Side-chain replacements in a minibinder against a DUF192 domain-containing protein

The target is a DUF192 domain-containing protein from a Deltaproteobacteria bacterium.

Target sequence: MRRVSIVNRTTSRTIFENAAMTEGFSERLTGLMFRNKPLEFDALVIDKCDSIHTFFMRFAIDAIFLNKEGRIIRIVKNIKPFRIILPISNACYVIECESRETTEQNFHTGDTIEFCTR

Starting binder sequence: PLAAAHFSWDEAGISRAEIARHLDVPEGEGDEVELTPKQMERYEELLEIARERYRERQAAKAEREAQ

Co-folded model of the target and the binder:
Amino acid sequence: MRRVSIVNRTTSRTIFENAAMTEGFSERLTGLMFRNKPLEFDALVIDKCDSIHTFFMRFAIDAIFLNKEGRIIRIVKNIKPFRIILPISNACYVIECESRETTEQNFHTGDTIEFCTR
Amino acid sequence: PLAAAHFSWDEAGISRAEIARHLDVPEGEGDEVELTPKQMERYEELLEIARERYRERQAAKAEREAQ
């Protein structure tokens, strides 16, 4: 995985300074499975992804779905372990993070997100 | 760990309806679905099918673009 900052360009705010981004098939498969807290990164970005699962997760997550231009098209909050999210049309990236109340303050449908390499 | 590929289901040519049918769950875009252990096994099987279909579609796409 490579490290990126997650920036909301619509609001001009850096939301996660130390996120990880998947670079390969196996990283996209495993995501946050079997991981305990605390994580070494604030969020996980899964590329080439229109659906997620939370099998073998140990905590609830929030998932922010982006289209290929980096625009937020769906936000799914408080996803419990052992769930799937059925595919979302035009979704190309997913940001996963531990479920938190601030997600709705940091991300709004229609916002444009940029991933900045660290 | 689960033997599966995470890729766009759309790129694999697998519809949301097909996924819902395979899992015996209601169809809904972006719906969060809790799966029973048996449904998880069916999901794993579906991921194997999707991985193969994705490879086939990527190979066909590359062939068209090379022409």
């Amino acid at each position: 995985m490579r490290r990126v900052s997650i920036v909301n360009r619509t609001t001009s705010r850096t939301i996660f300074e130390n996120a990880a981004m998947t670079e390969g098939f196996s990283e996209r498969l495993t995501g946050l499975m079997f991981r305990n807290k605390p994580l070494e990164f604030d969020a996980l970005v899964i590329d080439k992804c229109d659906s997620i699962h939370t099998f073998f997760m140990r905590f609830a997550i929030d998932a922010i779905f982006l289209n290929k231009e980096g625009r937020i098209i769906r936000i799914v909050k408080n996803i419990k372990p052992f769930r799937i999210i059925l595919p979302i049309s035009n979704a190309c990236y997913v940001i996963e993070c531990e479920s938190r109340e601030t997600t709705e303050q940091n991300f709004h449908t229609g916002d444009t997100i940029e991933f900045c390499t660290r | 760990p689960l033997a599966a590929a995470h890729f766009s289901w759309d790129e694999a040519g697998i519809s949301r309806a097909e996924i819902a049918r395979h899992l015996d769950v209601p169809e809904g875009e972006g719906d969060e679905v809790e799966l029973t252990p048996k449904q998880m096994e069916r999901y794993e099987e579906l991921l194997e099918i999707a991985r193969e279909r994705y490879r086939e579609r990527q190979a066909a796409k590359a062939e068209r673009e090379a022409q």

All structures and binding outcomes described here are predictions drawn from modeled interfaces, not measurements.

(1) Leu2Pro + Asp10Glu is predicted to be beneficial relative to the starting binder and becomes the incumbent, the design on which further mutants build. In the binder's N-terminal loop, Pro2 gives up the packing of Leu2 against target Phe55 and Phe56. Glu10 only grazes target Asp50, with which Asp10 makes a backbone hydrogen bond, and binder His6 leaves target Leu29. These losses do not explain the improvement.

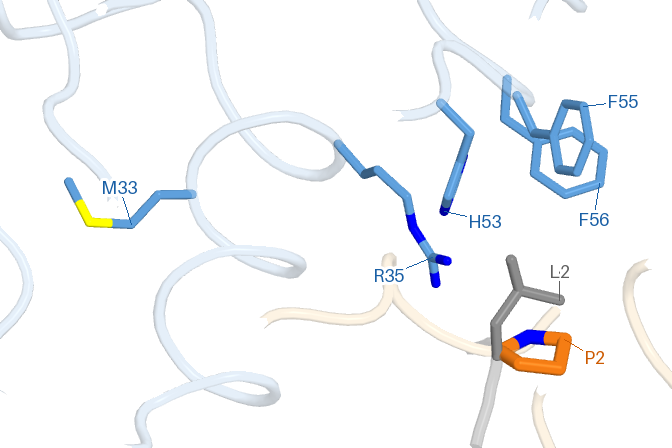
Leu2Pro, with the old side chain in gray, the new one in orange, and target residues including His53, Phe55 and Phe56 in blue. These views use one predicted model apiece and draw its polar contacts as dashes; the text follows the consensus of the predictions, so the two can differ.

(2) Ala3Lys + Ala4Ile + Arg16Val + Gly28Ser is computed to be unfavorable, and the incumbent stands. In the binder's first helix, Val16 still touches target Pro87 but lacks the arginine's hydrogen bond to that backbone and its packing against target Leu86. Binder loop residue 4 loses a backbone hydrogen bond with target His53, while positions 3 and 28 remain peripheral. Either lost bond may contribute.

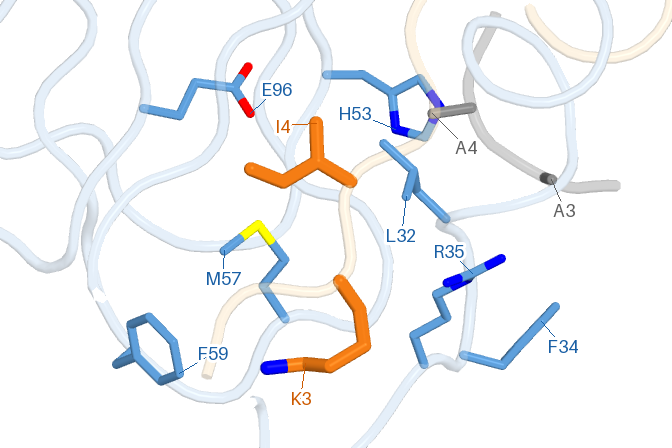
Ala3Lys + Ala4Ile near target Leu32, Phe34 and His53, with the old binder superposed on the new pose.

(3) Glu10Lys + Ile19Phe is predicted to be harmful and is not kept. Lys10 remains at the fringe of target Asp50 despite its complementary charge. In the first helix, Phe19 extends the isoleucine's contact with target Pro87 to Ile84 and Leu86. However, binder Trp9 and Arg16 lose hydrogen bonds to target Ser51 and Pro87, respectively, suggesting that the larger ring fits at its neighbors' expense.

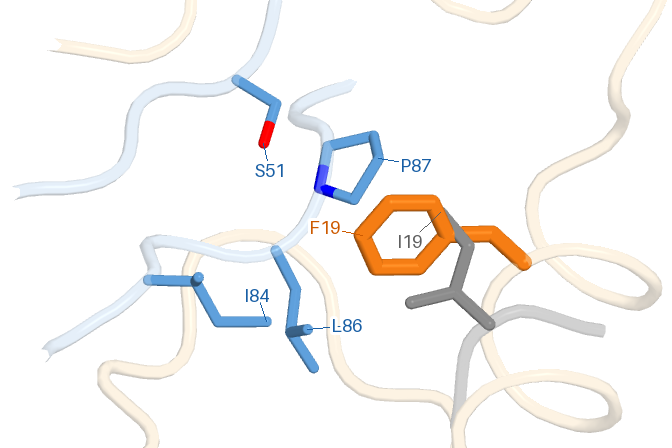
Ile19Phe beside target Ser51, Ile84, Leu86 and Pro87.

(4) Ala5Asn + Glu10Tyr + Ile19Gln is predicted to be strongly deleterious. In the incumbent, which is retained, Ala5 lightly touches target Ser51 and His53, Glu10 grazes target Asp50, and Ile19 rests on target Pro87. A polar glutamine may suit that nonpolar ring poorly, but the mutant cannot be placed reliably on the target, so its contacts are unknown.

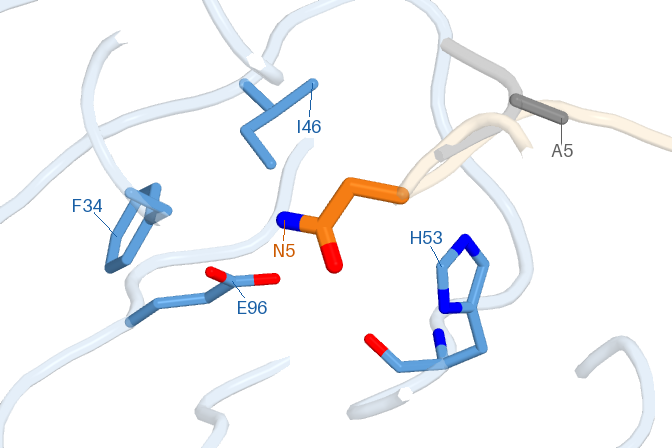
Ala5Asn, superposed on the earlier design's pose, near target Phe34, Ile46, His53 and Glu96.

(5) Glu11Asn + Glu32Leu + Glu34Met + Arg51Leu is computed to be highly unfavorable and is discarded. No dependable complex emerges. The incumbent's strand residues Glu32 and Glu34 both form salt bridges with target Arg83, whereas its Glu11 only brushes target Lys48 and its Arg51 has no persistent partner. Removing both acids beside the target arginine is a plausible cause, although it is not isolated.

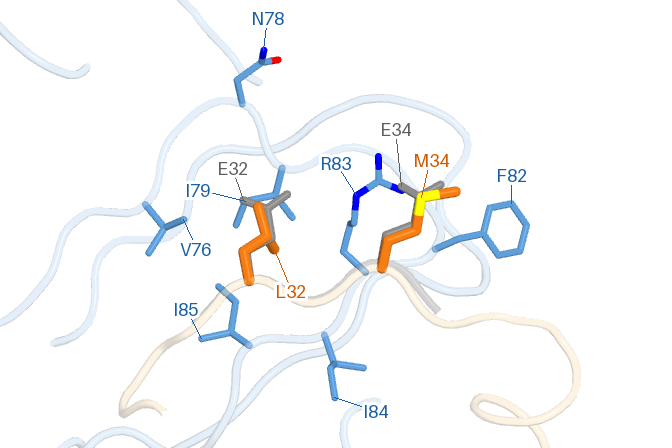
Glu32Leu + Glu34Met near target Ile79, Arg83 and Ile85.

(6) The mutant Ala3Asp + Phe7Met + Glu11Gln + Tyr43Ser is predicted to be very harmful and is dropped. Its binding geometry is uncertain. Binder positions 3 and 11 are marginal in the incumbent, but loop residue Phe7 lies against target Phe25, and Tyr43 in the second helix covers target His53, Phe55 and Ile84. Serine is too small to span that patch, so lost aromatic packing may be responsible.

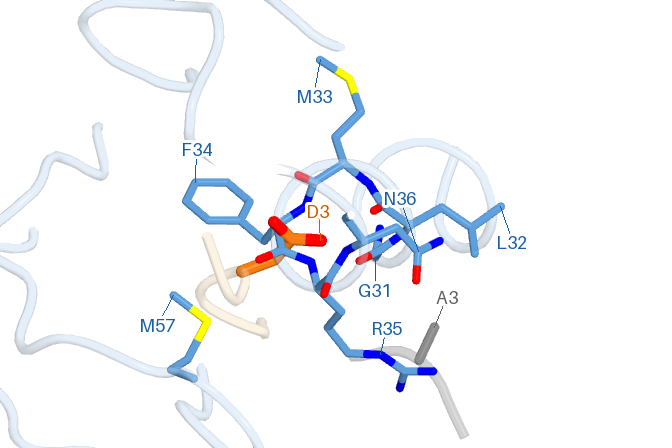
Ala3Asp, superposed on the earlier design's pose, near target Gly31, Met33 and Arg35.

(7) Glu10Pro + Glu44Pro is predicted to be strongly deleterious, leaving the incumbent in place. The two glutamates make only glancing contact, with target Asp50 and Phe56 respectively, and the mutant has no trustworthy placement. Proline restricts the backbone and lacks an amide hydrogen, so it may distort the binder's loop at position 10 or its second helix at position 44.

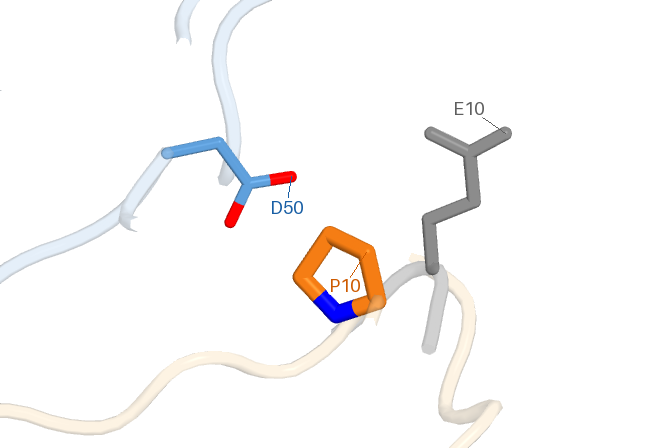
Glu10Pro beside target Asp50.

(8) Pro1Asn + Glu27Asp + Glu32Leu is computed to be favorable, and all three replacements carry forward. Leu32 still packs against target Arg83 but gives up the salt bridge and the contacts with target Ile79 and Ile85. Binder residue 1 leaves target Phe56, and residue 27 stays off the interface. A new main-chain hydrogen bond between binder Leu35 and target Phe82 may outweigh the losses by extending the strand pairing.

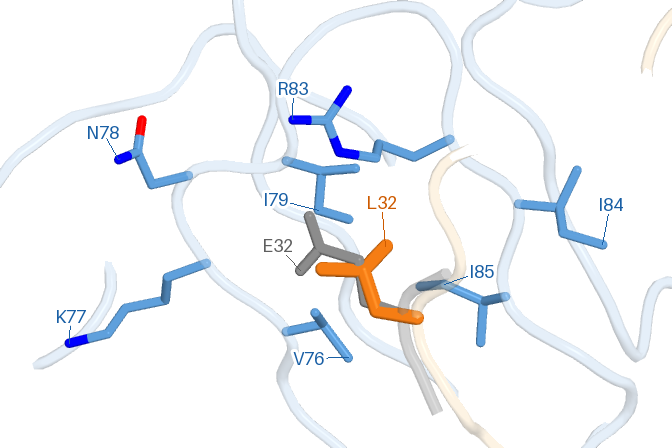
Glu32Leu beside target Ile79, Arg83 and Ile85.

(9) Against the new incumbent, Phe7Pro + Gly28Ala + Gly30Glu + Arg51Trp is predicted to be harmful and is set aside. The binder shifts, Pro7 loses the phenylalanine's packing against target Phe25, and Glu30 loses the glycine's main-chain hydrogen bond with target Leu86. Neither Ala28 nor Trp51 makes lasting contact. A new salt bridge from binder Asp31 to target Arg74 apparently fails to compensate.

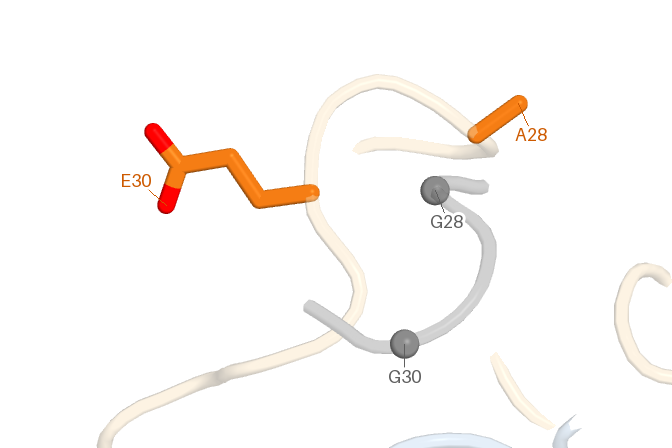
Gly30Glu + Gly28Ala, with the old binder superposed on the new pose and no target residue near enough to draw.

(10) His6Trp + Trp9His + Leu47Phe is computed to be unfavorable and is not adopted. Trp6 trades the histidine's hydrogen bond to target Lys48 for broader packing that takes in target Leu29, Ile46, Ile52 and His53. His9 stays against target Asp50 and Pro87, and Phe47 newly reaches target His53 from the second helix. The interface appears richer, so the contacts do not readily account for the result.

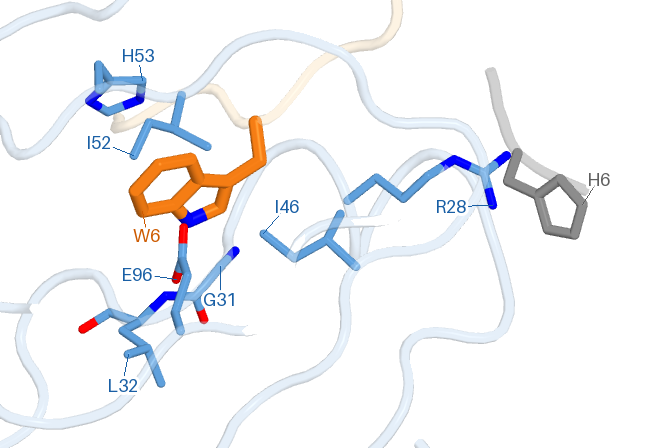
His6Trp near target Arg28, Ile46, Ile52 and His53, with the old binder superposed on the new pose.

(11) His6Gln + Gly28Thr + Leu32Glu is predicted to be deleterious, and the incumbent is unchanged. Gln6 loses the histidine's packing against target Arg28 and Lys48 and its hydrogen bond to the latter, while Thr28 remains peripheral. Glu32 recovers the salt bridge with target Arg83, but binder Leu35 no longer pairs with target Phe82. The cost could lie in either the loop or the strand pairing.

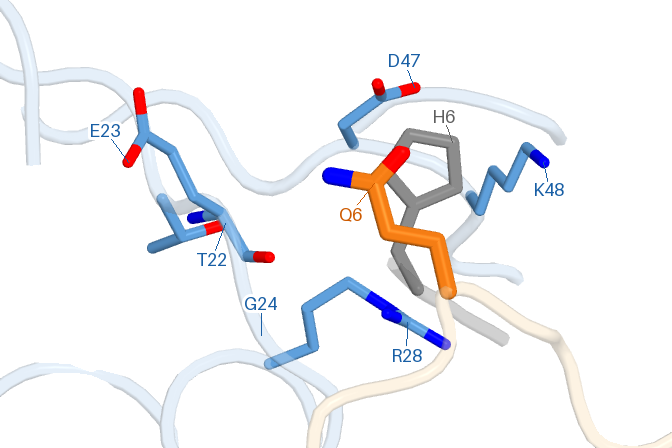
His6Gln near target Glu23, Gly24, Arg28 and Lys48.

(12) Ala4Phe + His6Asn + Ala20Leu + Leu32Glu is predicted to be helpful and becomes the incumbent. The binder repositions, and residue 4, previously unengaged, pairs its backbone with that of target Ser26. Asn6 pairs likewise with target Gly24 and hydrogen-bonds to the backbones of target Phe25, Ser26 and Asp47, a role suited to a short amide. Leu20 adds nonpolar contact from the first helix to target Leu86, and Glu32 again bridges to target Arg83. Because mutant 11 also contains Leu32Glu, the gain probably depends on the other replacements.

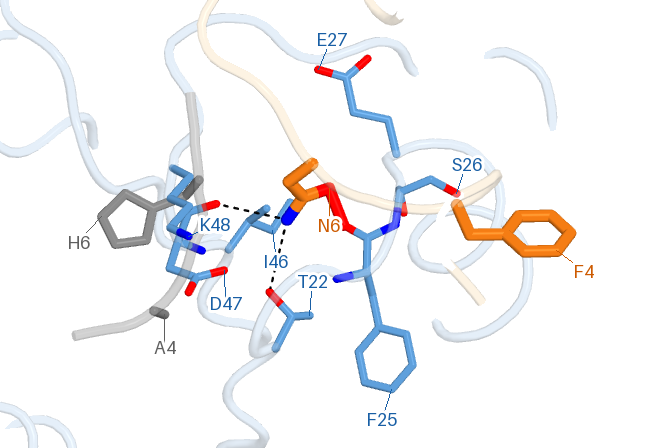
His6Asn + Ala4Phe near target Phe25, Ser26, Asp47 and Lys48, with the old binder superposed on the new pose.

(13) Arg16Pro + Glu32Tyr is computed to be highly unfavorable and is rejected. Tyr32 lies against target Ile79 and Arg83 without the salt bridge. Pro16 touches target Leu86 and Pro87 but may strain the first helix. Binder Phe4 and Asn6 also lose their main-chain bonds to target Ser26 and Gly24. Since mutant 8 tolerates loss of the same salt bridge, these other disturbances may matter more.

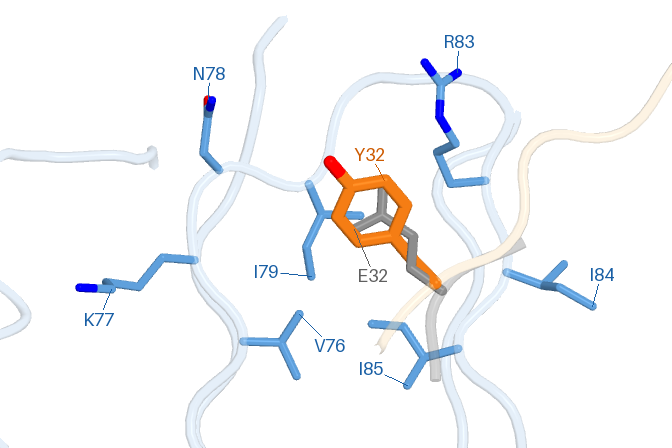
Glu32Tyr beside target Val76, Ile79, Arg83 and Ile85.

(14) Ala5Leu + Asp31Leu + Val33Arg is predicted to be harmful and is not carried forward. Binder residues 31 and 33 keep their main-chain bonds with target Leu86 and Ile84, but Leu31 cannot replace the aspartate's salt bridge to target Arg74. Leu5 gains packing against target Phe25 and Leu29, while binder Phe4 and Asn6 lose their pairing with target Ser26 and Gly24. Both the missing charge and the rearranged loop are plausible costs.

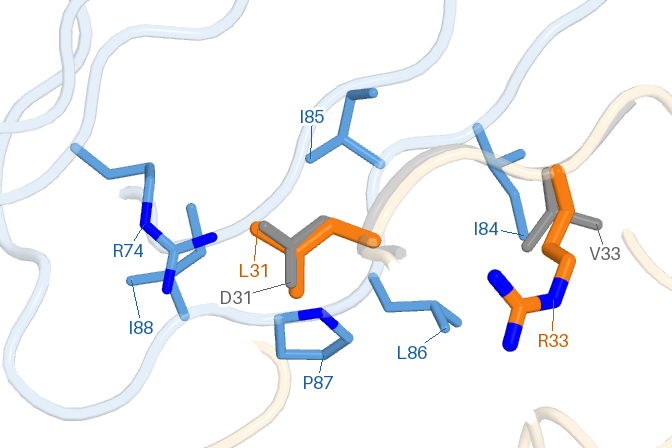
Asp31Leu + Val33Arg near target Arg74, Ile84, Leu86 and Ile88.

(15) Asp24Gly + Leu47Gln is predicted to be beneficial, and both replacements join the incumbent. Binder loop position 24 has no stable target contact before or after, and Gln47 only grazes target His53. The effect is probably indirect: binder Ala5 now packs against target Phe25, binder Arg16 hydrogen-bonds to the target Pro87 backbone, and binder Asn6 exchanges a bond to the target Phe25 backbone for one to Ser26.

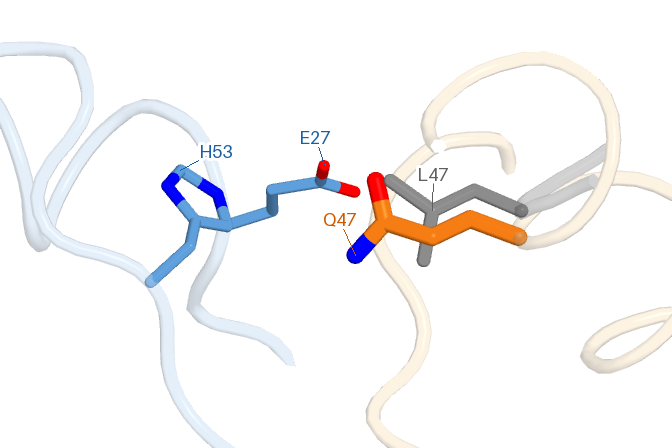
Leu47Gln near target Glu27 and His53.

(16) Leu23Phe + Glu44Asn is predicted to be strongly deleterious, so the incumbent stays. In the first helix, Phe23 turns a light touch on target Ile84 into packing, while Asn44 in the second loses a marginal contact with target Phe55. These local changes hardly explain so large an effect. It may instead reflect binder Phe4, Ala5 and Asn6 losing interactions with target Ser26, Phe25 and Thr22, respectively.

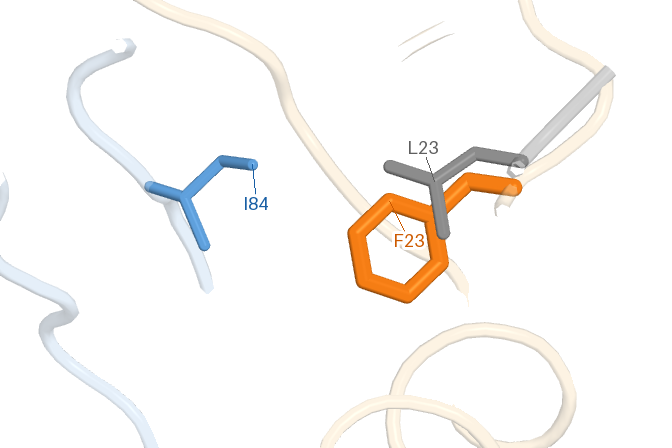
Leu23Phe beside target Ile84.

(17) Trp9Val + Glu34Asp + Gln47Lys is computed to be highly unfavorable relative to the incumbent. Val9 loses the tryptophan's packing against target Asp50 and Pro87 and its backbone hydrogen bond with the former. The binder shifts, shedding interactions at its positions 4 to 6. Asp34 preserves the salt bridge to target Arg83 and Lys47 remains marginal, making loss of the large indole the likeliest cause.

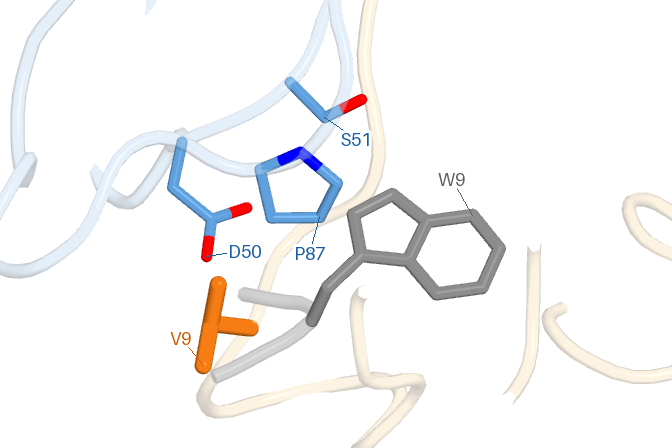
Trp9Val beside target Asp50, Ser51 and Pro87.

The best design overall is mutant 15, which is computed to be far more favorable than the starting binder. It carries Pro1Asn + Leu2Pro + Ala4Phe + His6Asn + Asp10Glu + Ala20Leu + Asp24Gly + Glu27Asp + Leu47Gln, with position 32 restored to glutamate.

Final binder sequence: NPAFANFSWEEAGISRAEILRHLGVPDGEGDEVELTPKQMERYEELQEIARERYRERQAAKAEREAQ

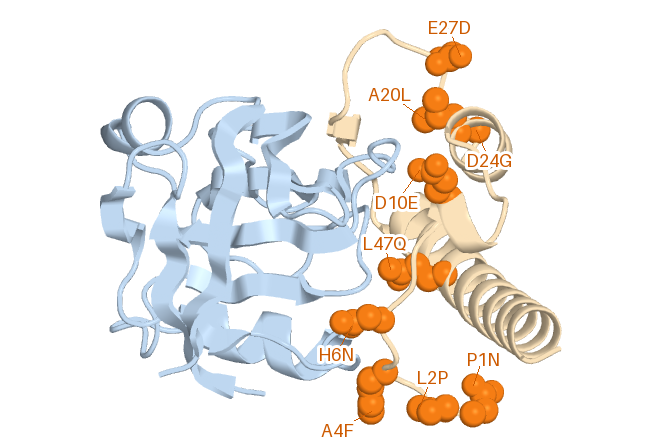
The final complex, with the target in pale blue, the binder in pale orange, and side chains that differ from the start as orange spheres.

Because every mutant combines replacements, preferences at single positions are inferences. The predictions favor an N-terminal binder loop that hydrogen-bonds along target Gly24, Ser26, Lys48 and Asp50, with Phe4 contributing backbone pairing and packing, a small residue at position 5, and a short amide at position 6. They favor tryptophan at binder position 9 against target Asp50 and Pro87, and Arg16 with aliphatic side chains at 19 and 20 over target Leu86 and Pro87.

Along the binder strand, the models favor backbone pairing with target Phe82, Ile84 and Leu86, nonpolar side chains at 33 and 35, and acids at 31 and 34 facing target Arg74 and Arg83. Binder position 32 can accept glutamate or leucine, depending on context. From the second helix, Met40 covers target Phe55 and aromatic Tyr43 covers target His53 and Ile84. The predictions argue against placing proline in the helices, shrinking binder Trp9 or Tyr43, removing both acids beside target Arg83, or adding bulk at the expense of the N-terminal loop's hydrogen bonds.